The target was 7,8-dihydroneopterin aldolase from Chitinophagaceae, an enzyme of folate biosynthesis. Its binding site spanned helices, strands and neighbouring loops, and the binder was an antibody Fv.

Target sequence: MFSIELKNLRFFSAHGIYEEERVLGNLYCVNCTVAFPEPEGIIERIEDTVNYQRIFEIIRDRMNNPTPLLETVCMNIGKDIQESFPQLKSIRLSIEKEHPPVEGFEGVFCVTWNKEYQ

Starting design: VH: QVQLQQSGPGLVKPSQTLSLTCAISGDSISSKSIVLNWIRQSPSRGLEWLGRILVKPKNPNDYALSVKSRITINPDTSKNQFSLQLNSVTPEDTAVYYCARRGRDNGPNFSIWGQGTLVTVSS VL: DIQMTQSPSSLSASVGDRVTITCRASQTIYWYVAWYQQKPGKAPKLLIYAASFLLSGVPSRFSGSGSGTDFTLTISSLQPEDFATYYCQQSYRRTTFGQGTKVEIK

Predicted complex (target, then binder):
């Protein structure tokens, strides 16, 4: 079982339901982990593994499309990754919003999506 | 690629209305979540943001307090343009005027600028 | 309005020098800071947004740091084409710009 991680991907995006979020934008930190079974034989070609550049492109494209709910963004990224790599056994995805527009909020808001496939 | 092309007169008499237009090519003015801005620059005030509009979803316009009583920014979706009107100008409104927006990908709001228009307010 | 104060107002430096420009906000603006380069007769050119994000196509010798009220633009090794005026800008409330820092080559 191989695991590929894309760690601490940073984006500036206008996700959210509030007016100020659509105008100001926010910082997001994305972490993605995918797992897939070992193929038969030694991996020697890109088509025998999961291309992390394609995973990054999927994440980037969805993060660059302003969306009201982060849960929706997670689900769409997960769907696109699974469709591109049907051999995956699991996907773990987290999206962290650095400055939620809530009075007195001094932390971060994070949505984590986990999916396992048979 | 997205480009902004400005047009309008370079000379305006005091007490009249300054009127400028910014034409957008390579994208629609109605593209989702694209904030459209006007900024000006003069030696005495430096860079000064004047206001912004958001066409889709429609939001209330937001204007700088210094010009709020005199400024209007309007979209013209049929011409893929947006305009600046500044009423009752004085020589202190002499500046280079810029329109600005972000690119089609979800980037920062002032990544794309028009070429600039020098407007002189003088009799 | 949120006042943005740059320091210094001008500086002279040689090719290869490390250049540091600072910007202070009159209240916390978290990370809502951008940095622009402007050459005479041209529109400002965005370099850095959200305090530290380098715009695609901007050379890696440019970097930004800071949060809250104090922000820094750094040019790690000054090049002849970096000869310009630099502005910080807050976008937290009704966007305001710093007064500019002119970088002159010795």
């Amino acid at each position: 079982m191989f695991s590929i991680e894309l760690k601490n991907l940073r984006f500036f995006s206008a996700h959210g339901i509030y007016e100020e979020e659509r105008v100001l934008g926010n910082l997001y930190c994305v972490n993605c982990t995918v797992a897939f079974p070992e193929p038969e034989g030694i991996i020697e070609r890109i088509e025998d593994t999961v291309n992390y550049q394609r995973i990054f492109e999927i994440i980037r494209d969805r993060m660059n499309n302003p969306t009201p709910l982060l849960e929706t963004v997670c689900m769409n990224i997960g769907k696109d990754i699974q469709e591109s790599f049907p051999q995956l056994k699991s996907i773990r995805l987290s999206i962290e919003k650095e400055h939620p527009p809530v009075e007195g909020f001094e932390g971060v808001f994070c949505v984590t999506w986990n999916k396992e496939y048979q | 690629q997205v480009q902004l092309q400005q047009s309008g007169p370079g000379l305006v008499k005091p007490s009249q209305t300054l009127s400028l237009t910014c034409a957008i090519s390579g994208d629609s003015i109605s593209s989702k979540s694209i904030v459209l801005n006007w900024i000006r620059q003069s030696p005495s005030r430096g860079l000064e943001w004047l206001g912004r509009i958001l066409v889709k979803p429609k939001n209330p316009n937001d204007y700088a307090l210094s010009v709020k009583s005199r400024i209007t920014i309007n979209p013209d979706t049929s011409k893929n343009q947006f305009s600046l009107q500044l009423n009752s100008v004085t020589p202190e409104d002499t500046a280079v005027y810029y329109c600005a927006r972000r690119g089609r990908d979800n980037g920062p709001n002032f990544s794309i600028w028009g070429q600039g228009t020098l407007v002189t307010v003088s009799s | 309005d949120i006042q943005m104060t740059q320091s210094p107002s001008s500086l002279s430096a040689s090719v290869g020098d490390r250049v540091t420009i600072t910007c202070r906000a009159s209240q916390t603006i978290y990370w809502y800071v951008a940095w622009y380069q402007q050459k005479p007769g041209k529109a400002p050119k965005l370099l850095i947004y959200a305090a530290s994000f380098l715009l695609s196509g901007v050379p890696s010798r440019f970097s930004g740091s800071g949060s809250g009220t104090d922000f820094t633009l750094t040019i790690s090794s000054l090049q002849p084409e970096d000869f310009a005026t630099y502005y910080c800008q807050q976008s937290y409330r009704r966007t305001t710009f710093g007064q500019g820092t002119k970088v002159e080559i010795k």

At the outset, the heavy chain met the target's helical E19, R22 and V23 and the loop residue P66. The light chain covered target R10 to F12, L24 to L27, and H99. Numbering runs sequentially along each chain, without an antibody numbering scheme. All structures and outcomes described here were computed predictions, plausible but untested by experiment. Each candidate was built on the best design so far, called the working design.

## Candidate 1: heavy-chain R52→V

Heavy-chain R52, in CDR-H2, rested against target V23. Computationally, the binder carrying R52→V bound less favorably than the working design, and the mutation was dropped. The variant could not be placed reliably on the target. Valine may have been too short to replace arginine's long aliphatic stem, which can serve as a packing surface.

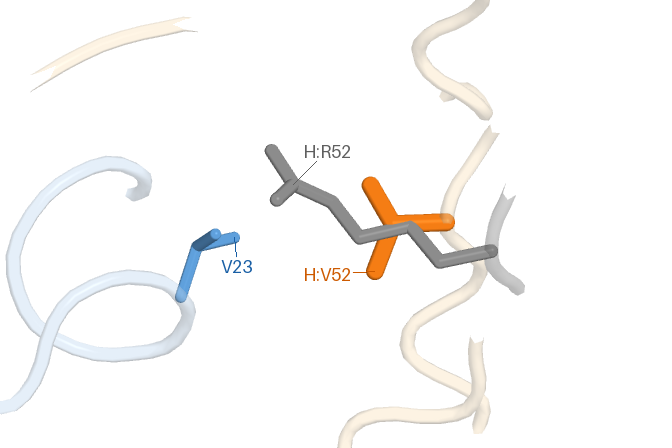
Heavy-chain R52→V beside target V23, with the old side chain gray, the new one orange and the target blue. Throughout, dashed lines are the polar contacts of just the one model drawn; the description keeps to bonds found in a majority of the models.

## Candidate 2: heavy-chain K32→T + R102→Y

In CDR-H1, K32 lay against target P66 and hydrogen-bonded to its backbone, while R102 in CDR-H3 grazed target A14 and P66. The predicted binding outlook was negative, so neither mutation was kept. No dependable pose emerged. Threonine may have lacked lysine's reach, but its effect could not be separated from the tyrosine's.

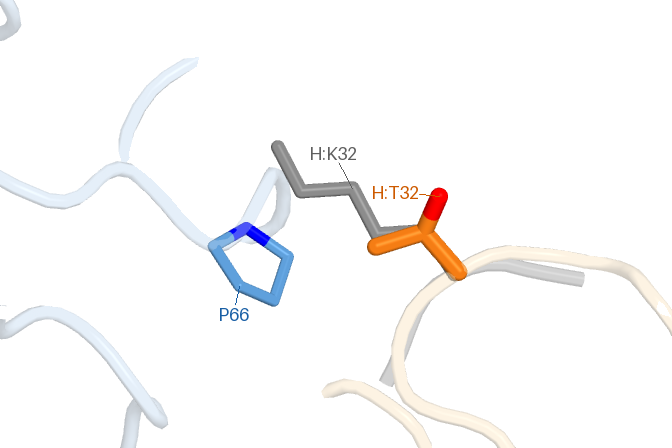
Heavy-chain K32→T near target P66, with the variant laid onto the earlier design's pose.

## Candidate 3: heavy-chain R102→Y + light-chain Y49→D

Heavy-chain R102 skimmed target A14 and P66, and the light-chain framework residue Y49 leaned on target F12. With the working design as the baseline, this pair sharply lowered predicted affinity and was discarded. The binding geometry was uncertain. Putting a charge in place of a ring beside the nonpolar F12 was a plausible cost, though Y49→D was never tested alone.

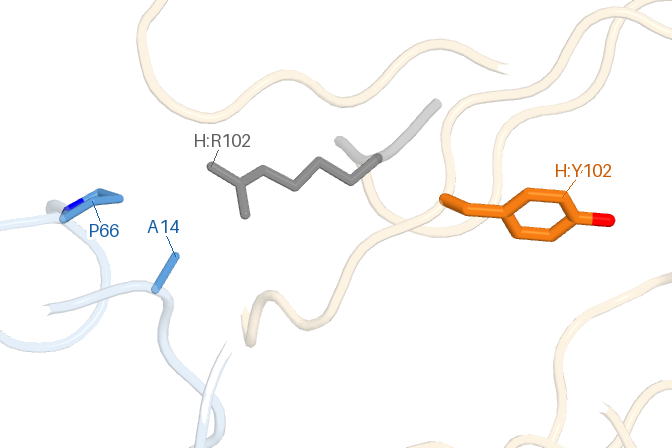
Heavy-chain R102→Y near target A14 and P66, with the variant overlaid on the earlier pose.

## Candidate 4: light-chain S52→D

Light-chain S52, in CDR-L2, had no consistent contact with the target. In the model, the S52→D variant's affinity seemed higher, and it became the working design. The aspartate formed a salt bridge with target R10, and light-chain Y32 gained contact with target H99. The likely benefit was that an idle position now offered a complementary charge.

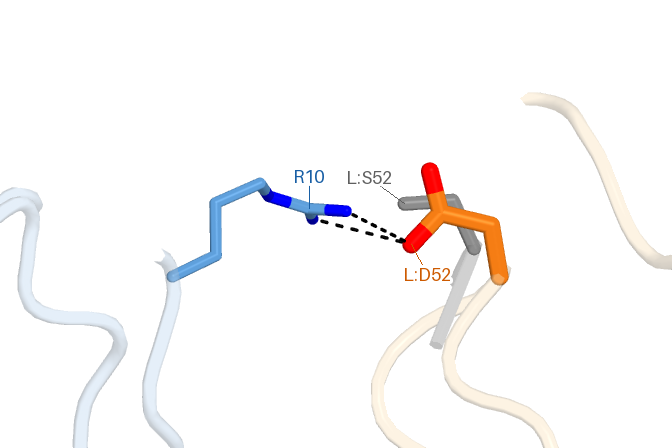
Light-chain S52→D beside target R10.

## Candidate 5: light-chain Y30→V + D52→W

Y30, in CDR-L1, sat against target H99, while D52 paired with target R10. The binder carrying both mutations was computed to bind far less favorably than the working design and was set aside. V30 still touched H99, but W52 traded the salt bridge for contact with target L27, and light-chain W31 lost target F12. Losing the charge pair probably contributed, given its benefit in the previous candidate.

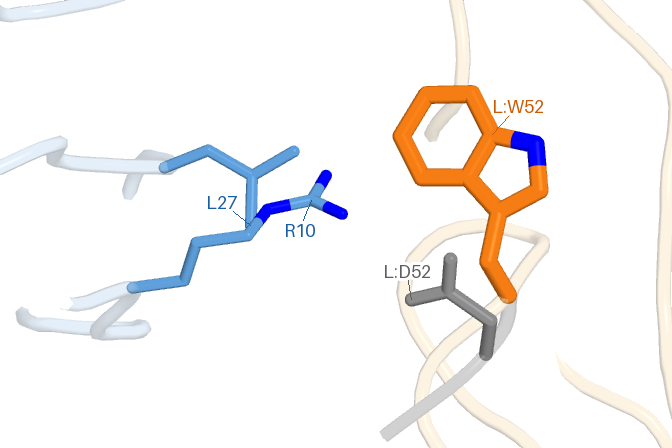
Light-chain D52→W with target R10 and L27.

## Candidate 6: heavy-chain R102→M

Heavy-chain R102 made only glancing contact with target A14 and P66. The modelled outlook for binding with R102→M was negative, and arginine stayed. Methionine merely brushed target V23, while heavy-chain S33 lost target P66 and light-chain Y32 lost target H99. Arginine may therefore have helped position the antibody despite touching little itself.

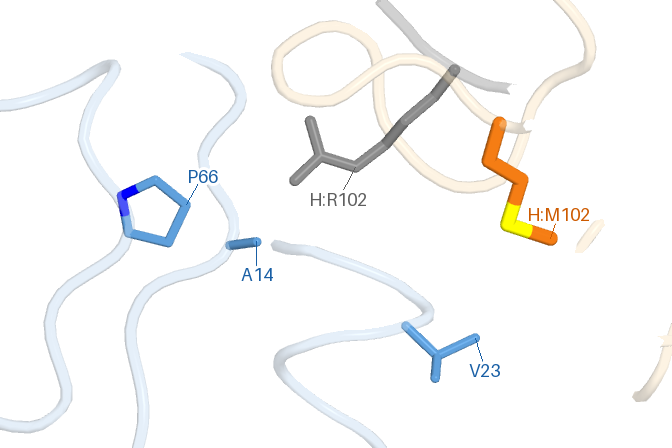
Heavy-chain R102→M with target A14, V23 and P66.

## Candidate 7: heavy-chain G107→A + light-chain F53→Y

Heavy-chain G107, in CDR-H3, grazed target F12, and light-chain F53, in CDR-L2, nestled against target R10, F11 and L27. Relative to the working design, the pair greatly reduced expected affinity and was rejected.

Y53 kept R10 and L27 and added a hydrogen bond to R10, but lost F11, while A107 had no stable contact. Heavy-chain K32 picked up packing against target P66, and light-chain Y32 exchanged target H99 for F12. Either the added hydroxyl or the loss of glycine's flexibility could have disturbed the fit.

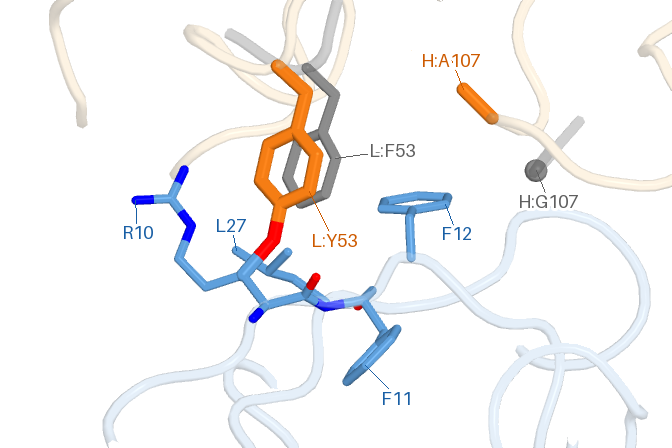
Light-chain F53→Y and heavy-chain G107→A with target R10, F11, F12 and L27.

## Candidate 8: light-chain Y32→W

Light-chain Y32, in CDR-L1, touched target L24 and H99 and hydrogen-bonded to the backbone of G25. The Y32→W variant's computed affinity appeared far lower than the working design's, so tyrosine remained. The model found no trustworthy arrangement for the complex. Tryptophan is larger and lacks the hydroxyl, so it probably could not reproduce the same fit and hydrogen bond.

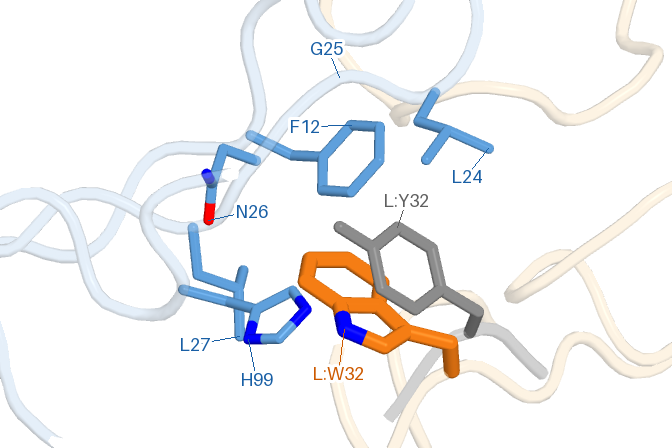
Light-chain Y32→W among target L24, G25, H99 and their neighbours, with the variant laid onto the earlier pose.

## Candidate 9: heavy-chain K56→S

Heavy-chain K56, in CDR-H2, had no lasting partner on the target. Computationally, the binder carrying K56→S bound more favorably than the working design and replaced it. Serine hydrogen-bonded to target E19, and heavy-chain R102 gained a hydrogen bond to the backbone of target R22. Although lysine might look like the natural partner for glutamate, the short hydroxyl side chain apparently suited the geometry better.

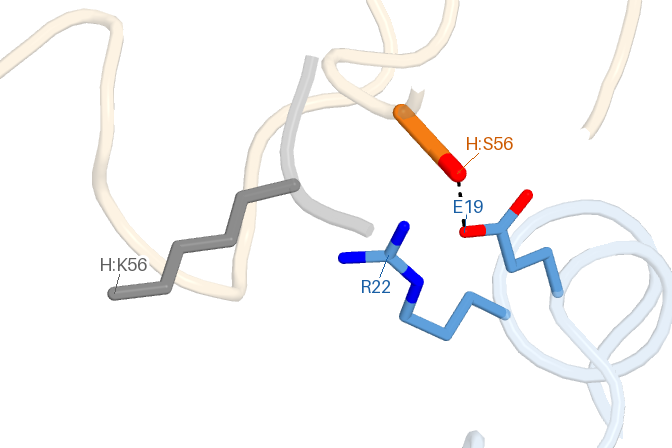
Heavy-chain K56→S near target E19 and R22, with the old binder laid onto the new pose.

## Candidate 10: heavy-chain N106→G + light-chain W31→Y

Heavy-chain N106, in CDR-H3, brushed target F12, while light-chain W31, in CDR-L1, covered target F12, N26, L27 and H99. The predicted binding outlook was positive, and both mutations entered the working design.

Y31 retained F12, L27 and H99 and hydrogen-bonded to the L27 backbone, while G106 still only brushed F12. Heavy-chain R102 moved its hydrogen bond from the backbone of target R22 to that of N64 and settled against P66. Heavy-chain P108 gained target G25, and light-chain Y30 lost H99. A smaller ring and a more flexible loop may each have improved the fit, but neither was tested separately.

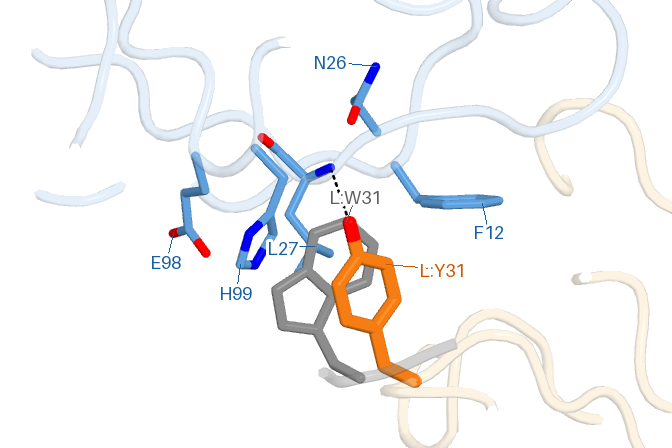
Light-chain W31→Y with target F12, N26, L27, E98 and H99.

## Candidate 11: heavy-chain S33→G + light-chain Y49→Q

Heavy-chain S33, in CDR-H1, lightly touched target R22 and P66, and light-chain Y49 lay against target F12. With the working design as the baseline, these mutations lowered modelled affinity and were not retained.

G33 grazed only R22, and Q49 still met F12. Heavy-chain G106 and G107 gained backbone-to-backbone hydrogen bonds with target A14 and F12, respectively, and heavy-chain P108 reached target L24. These gains did not explain the decline, which may have reflected the missing ring or a looser CDR-H1.

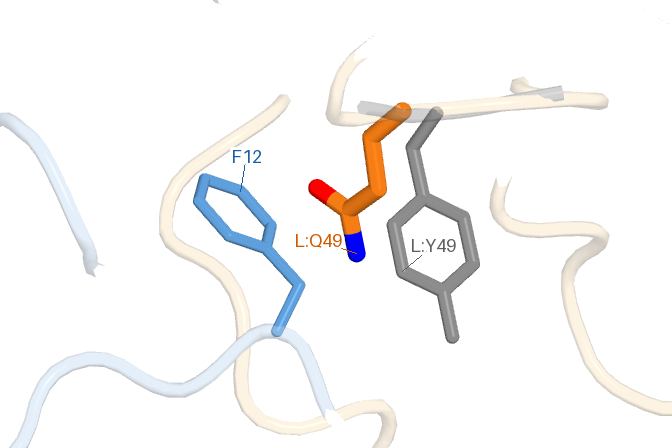
Light-chain Y49→Q beside target F12.

## Candidate 12: heavy-chain S56→N + light-chain Y49→W

Heavy-chain S56 hydrogen-bonded to target E19, and light-chain Y49 contacted target F12. This variant's predicted affinity seemed much lower than that of the working design, which stayed unchanged. No reliable pose was available to show why. Both replacements were larger, so asparagine may have spoiled the hydrogen bond, or tryptophan may have crowded F12.

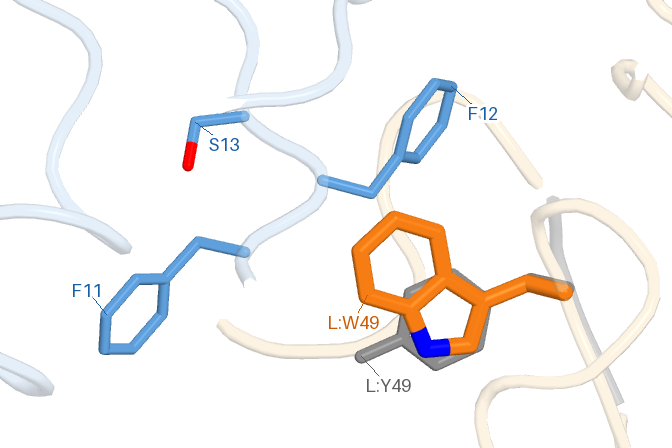
Light-chain Y49→W near target F11, F12 and S13, with the variant overlaid on the earlier pose.

## Candidate 13: heavy-chain K32→I + light-chain Y30→R

By this stage, heavy-chain K32 only skimmed target R22, and light-chain Y30 had no persistent contact. The binder carrying this pair was computed to bind more favorably and became the working design. I32 pressed against R22 and hydrogen-bonded to it through its own backbone. R30 lay against target H99, and light-chain Y31 gained a hydrogen bond to target N26. Engaging these underused positions probably helped, though the credit could not be divided.

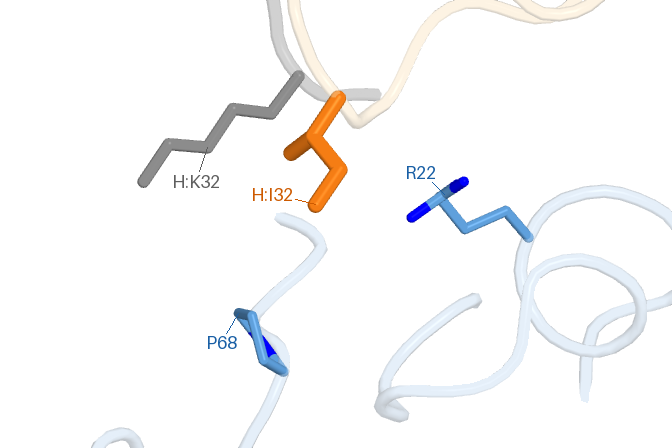
Heavy-chain K32→I with target R22 and P68.

## Candidate 14: heavy-chain L54→Y + D105→N

L54, in CDR-H2, rested on target E19 and V23, while D105, in CDR-H3, just reached target N64. The computed binding outlook was strongly negative, and the pair was dropped. Both new residues kept those contacts, but losses appeared elsewhere. Heavy-chain I32 lost its hydrogen bond to target R22, heavy-chain S33 its contact with target P66, and light-chain Y31 its hydrogen bond to target N26. This suggested a shift across the interface.

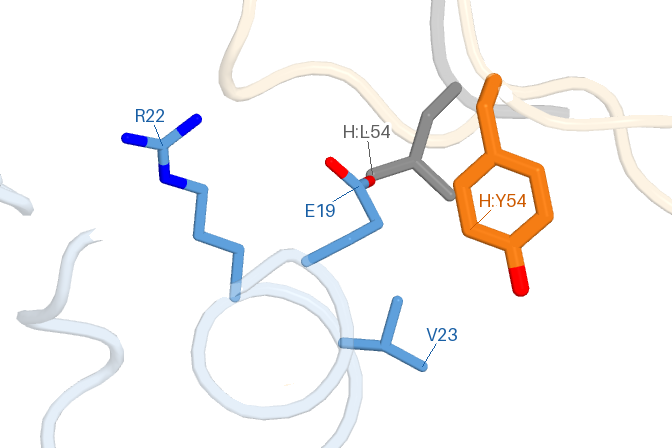
Heavy-chain L54→Y with target E19, R22 and V23.

## Candidate 15: heavy-chain L54→Y

Here heavy-chain L54, the neighbour of target E19 and V23, was changed alone. Against the working design, L54→Y lowered predicted affinity, so leucine stayed. Tyrosine touched the same residues, leaving no explanation in the contacts, though its bulk may have fitted less well. The decline was milder than in the previous candidate, implying that D105→N had added a cost, at least alongside Y54.

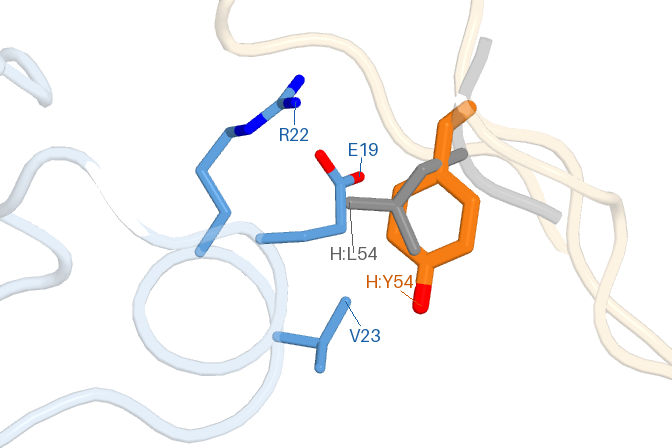
Heavy-chain L54→Y as a single mutation, beside target E19, R22 and V23.

## Candidate 16: heavy-chain S33→Y + G107→P

Heavy-chain S33 sat against target P66, and G107 grazed target F12. The variant's modelled affinity seemed about the same as the working design's, and it was not adopted. Y33 lay against target E19 and R22, P107 still grazed F12, and heavy-chain G106 gained a backbone-to-backbone hydrogen bond with target N64. However, heavy-chain I32 lost its hydrogen bond to R22, and heavy-chain R52 and L54 lost target V23 and E19, respectively. Gains and losses plausibly cancelled.

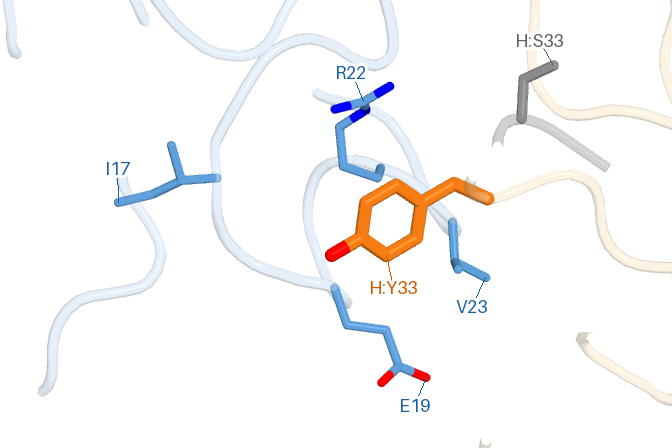
Heavy-chain S33→Y near target I17, E19, R22 and V23, with the old binder laid onto the new pose.

## The resulting design

Candidate 13 was the best overall, with a confidently modelled interface and far better predicted binding than the start. It carried heavy-chain K32→I + K56→S + N106→G and light-chain Y30→R + W31→Y + S52→D.

Final design: VH: QVQLQQSGPGLVKPSQTLSLTCAISGDSISSISIVLNWIRQSPSRGLEWLGRILVSPKNPNDYALSVKSRITINPDTSKNQFSLQLNSVTPEDTAVYYCARRGRDGGPNFSIWGQGTLVTVSS VL: DIQMTQSPSSLSASVGDRVTITCRASQTIRYYVAWYQQKPGKAPKLLIYAADFLLSGVPSRFSGSGSGTDFTLTISSLQPEDFATYYCQQSYRRTTFGQGTKVEIK

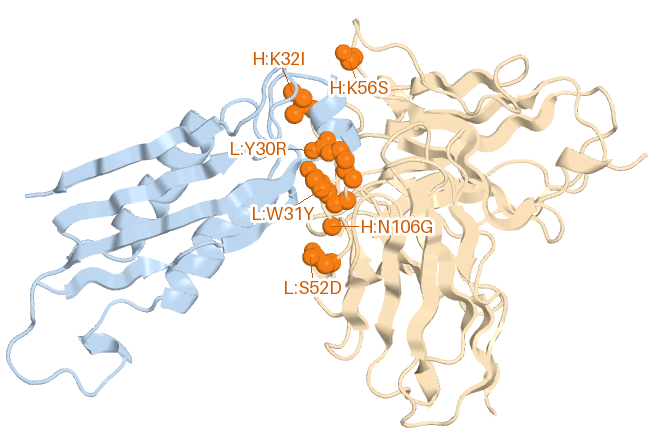
The whole final complex, with the target pale blue, the binder pale orange and side chains that differ from the start as orange spheres.

## What the target wanted

Around target F12, L24 and L27, the predictions favored moderately sized aromatic rings: light-chain Y31, Y32, Y49 and F53. Y31 and Y32 also supplied hydrogen bonds, to target N26 and the G25 backbone. Beside this patch, they favored an acid at light-chain 52 to pair with target R10.

Along the helix, they favored a small hydrogen-bond donor at heavy-chain 56 for target E19, with the aliphatic surfaces of heavy-chain R52 and L54 against target V23. Heavy-chain R102 provided a long polar side chain reaching target N64 and P66, and heavy-chain P108, never varied, sat between target F12 and V23 to G25. Heavy-chain I32 against target R22 and light-chain R30 against target H99 were supported only as a pair, as were heavy-chain G106 and light-chain Y31.

The predictions disfavored tryptophan at light-chain 32 and, in the heavy chain, valine at 52, tyrosine at 54 and methionine at 102. Every candidate that replaced light-chain Y49, D52 or F53 also fared worse, though each carried another mutation. Overall, they favored giving idle positions a complementary partner while preserving the size and shape of side chains that already fitted.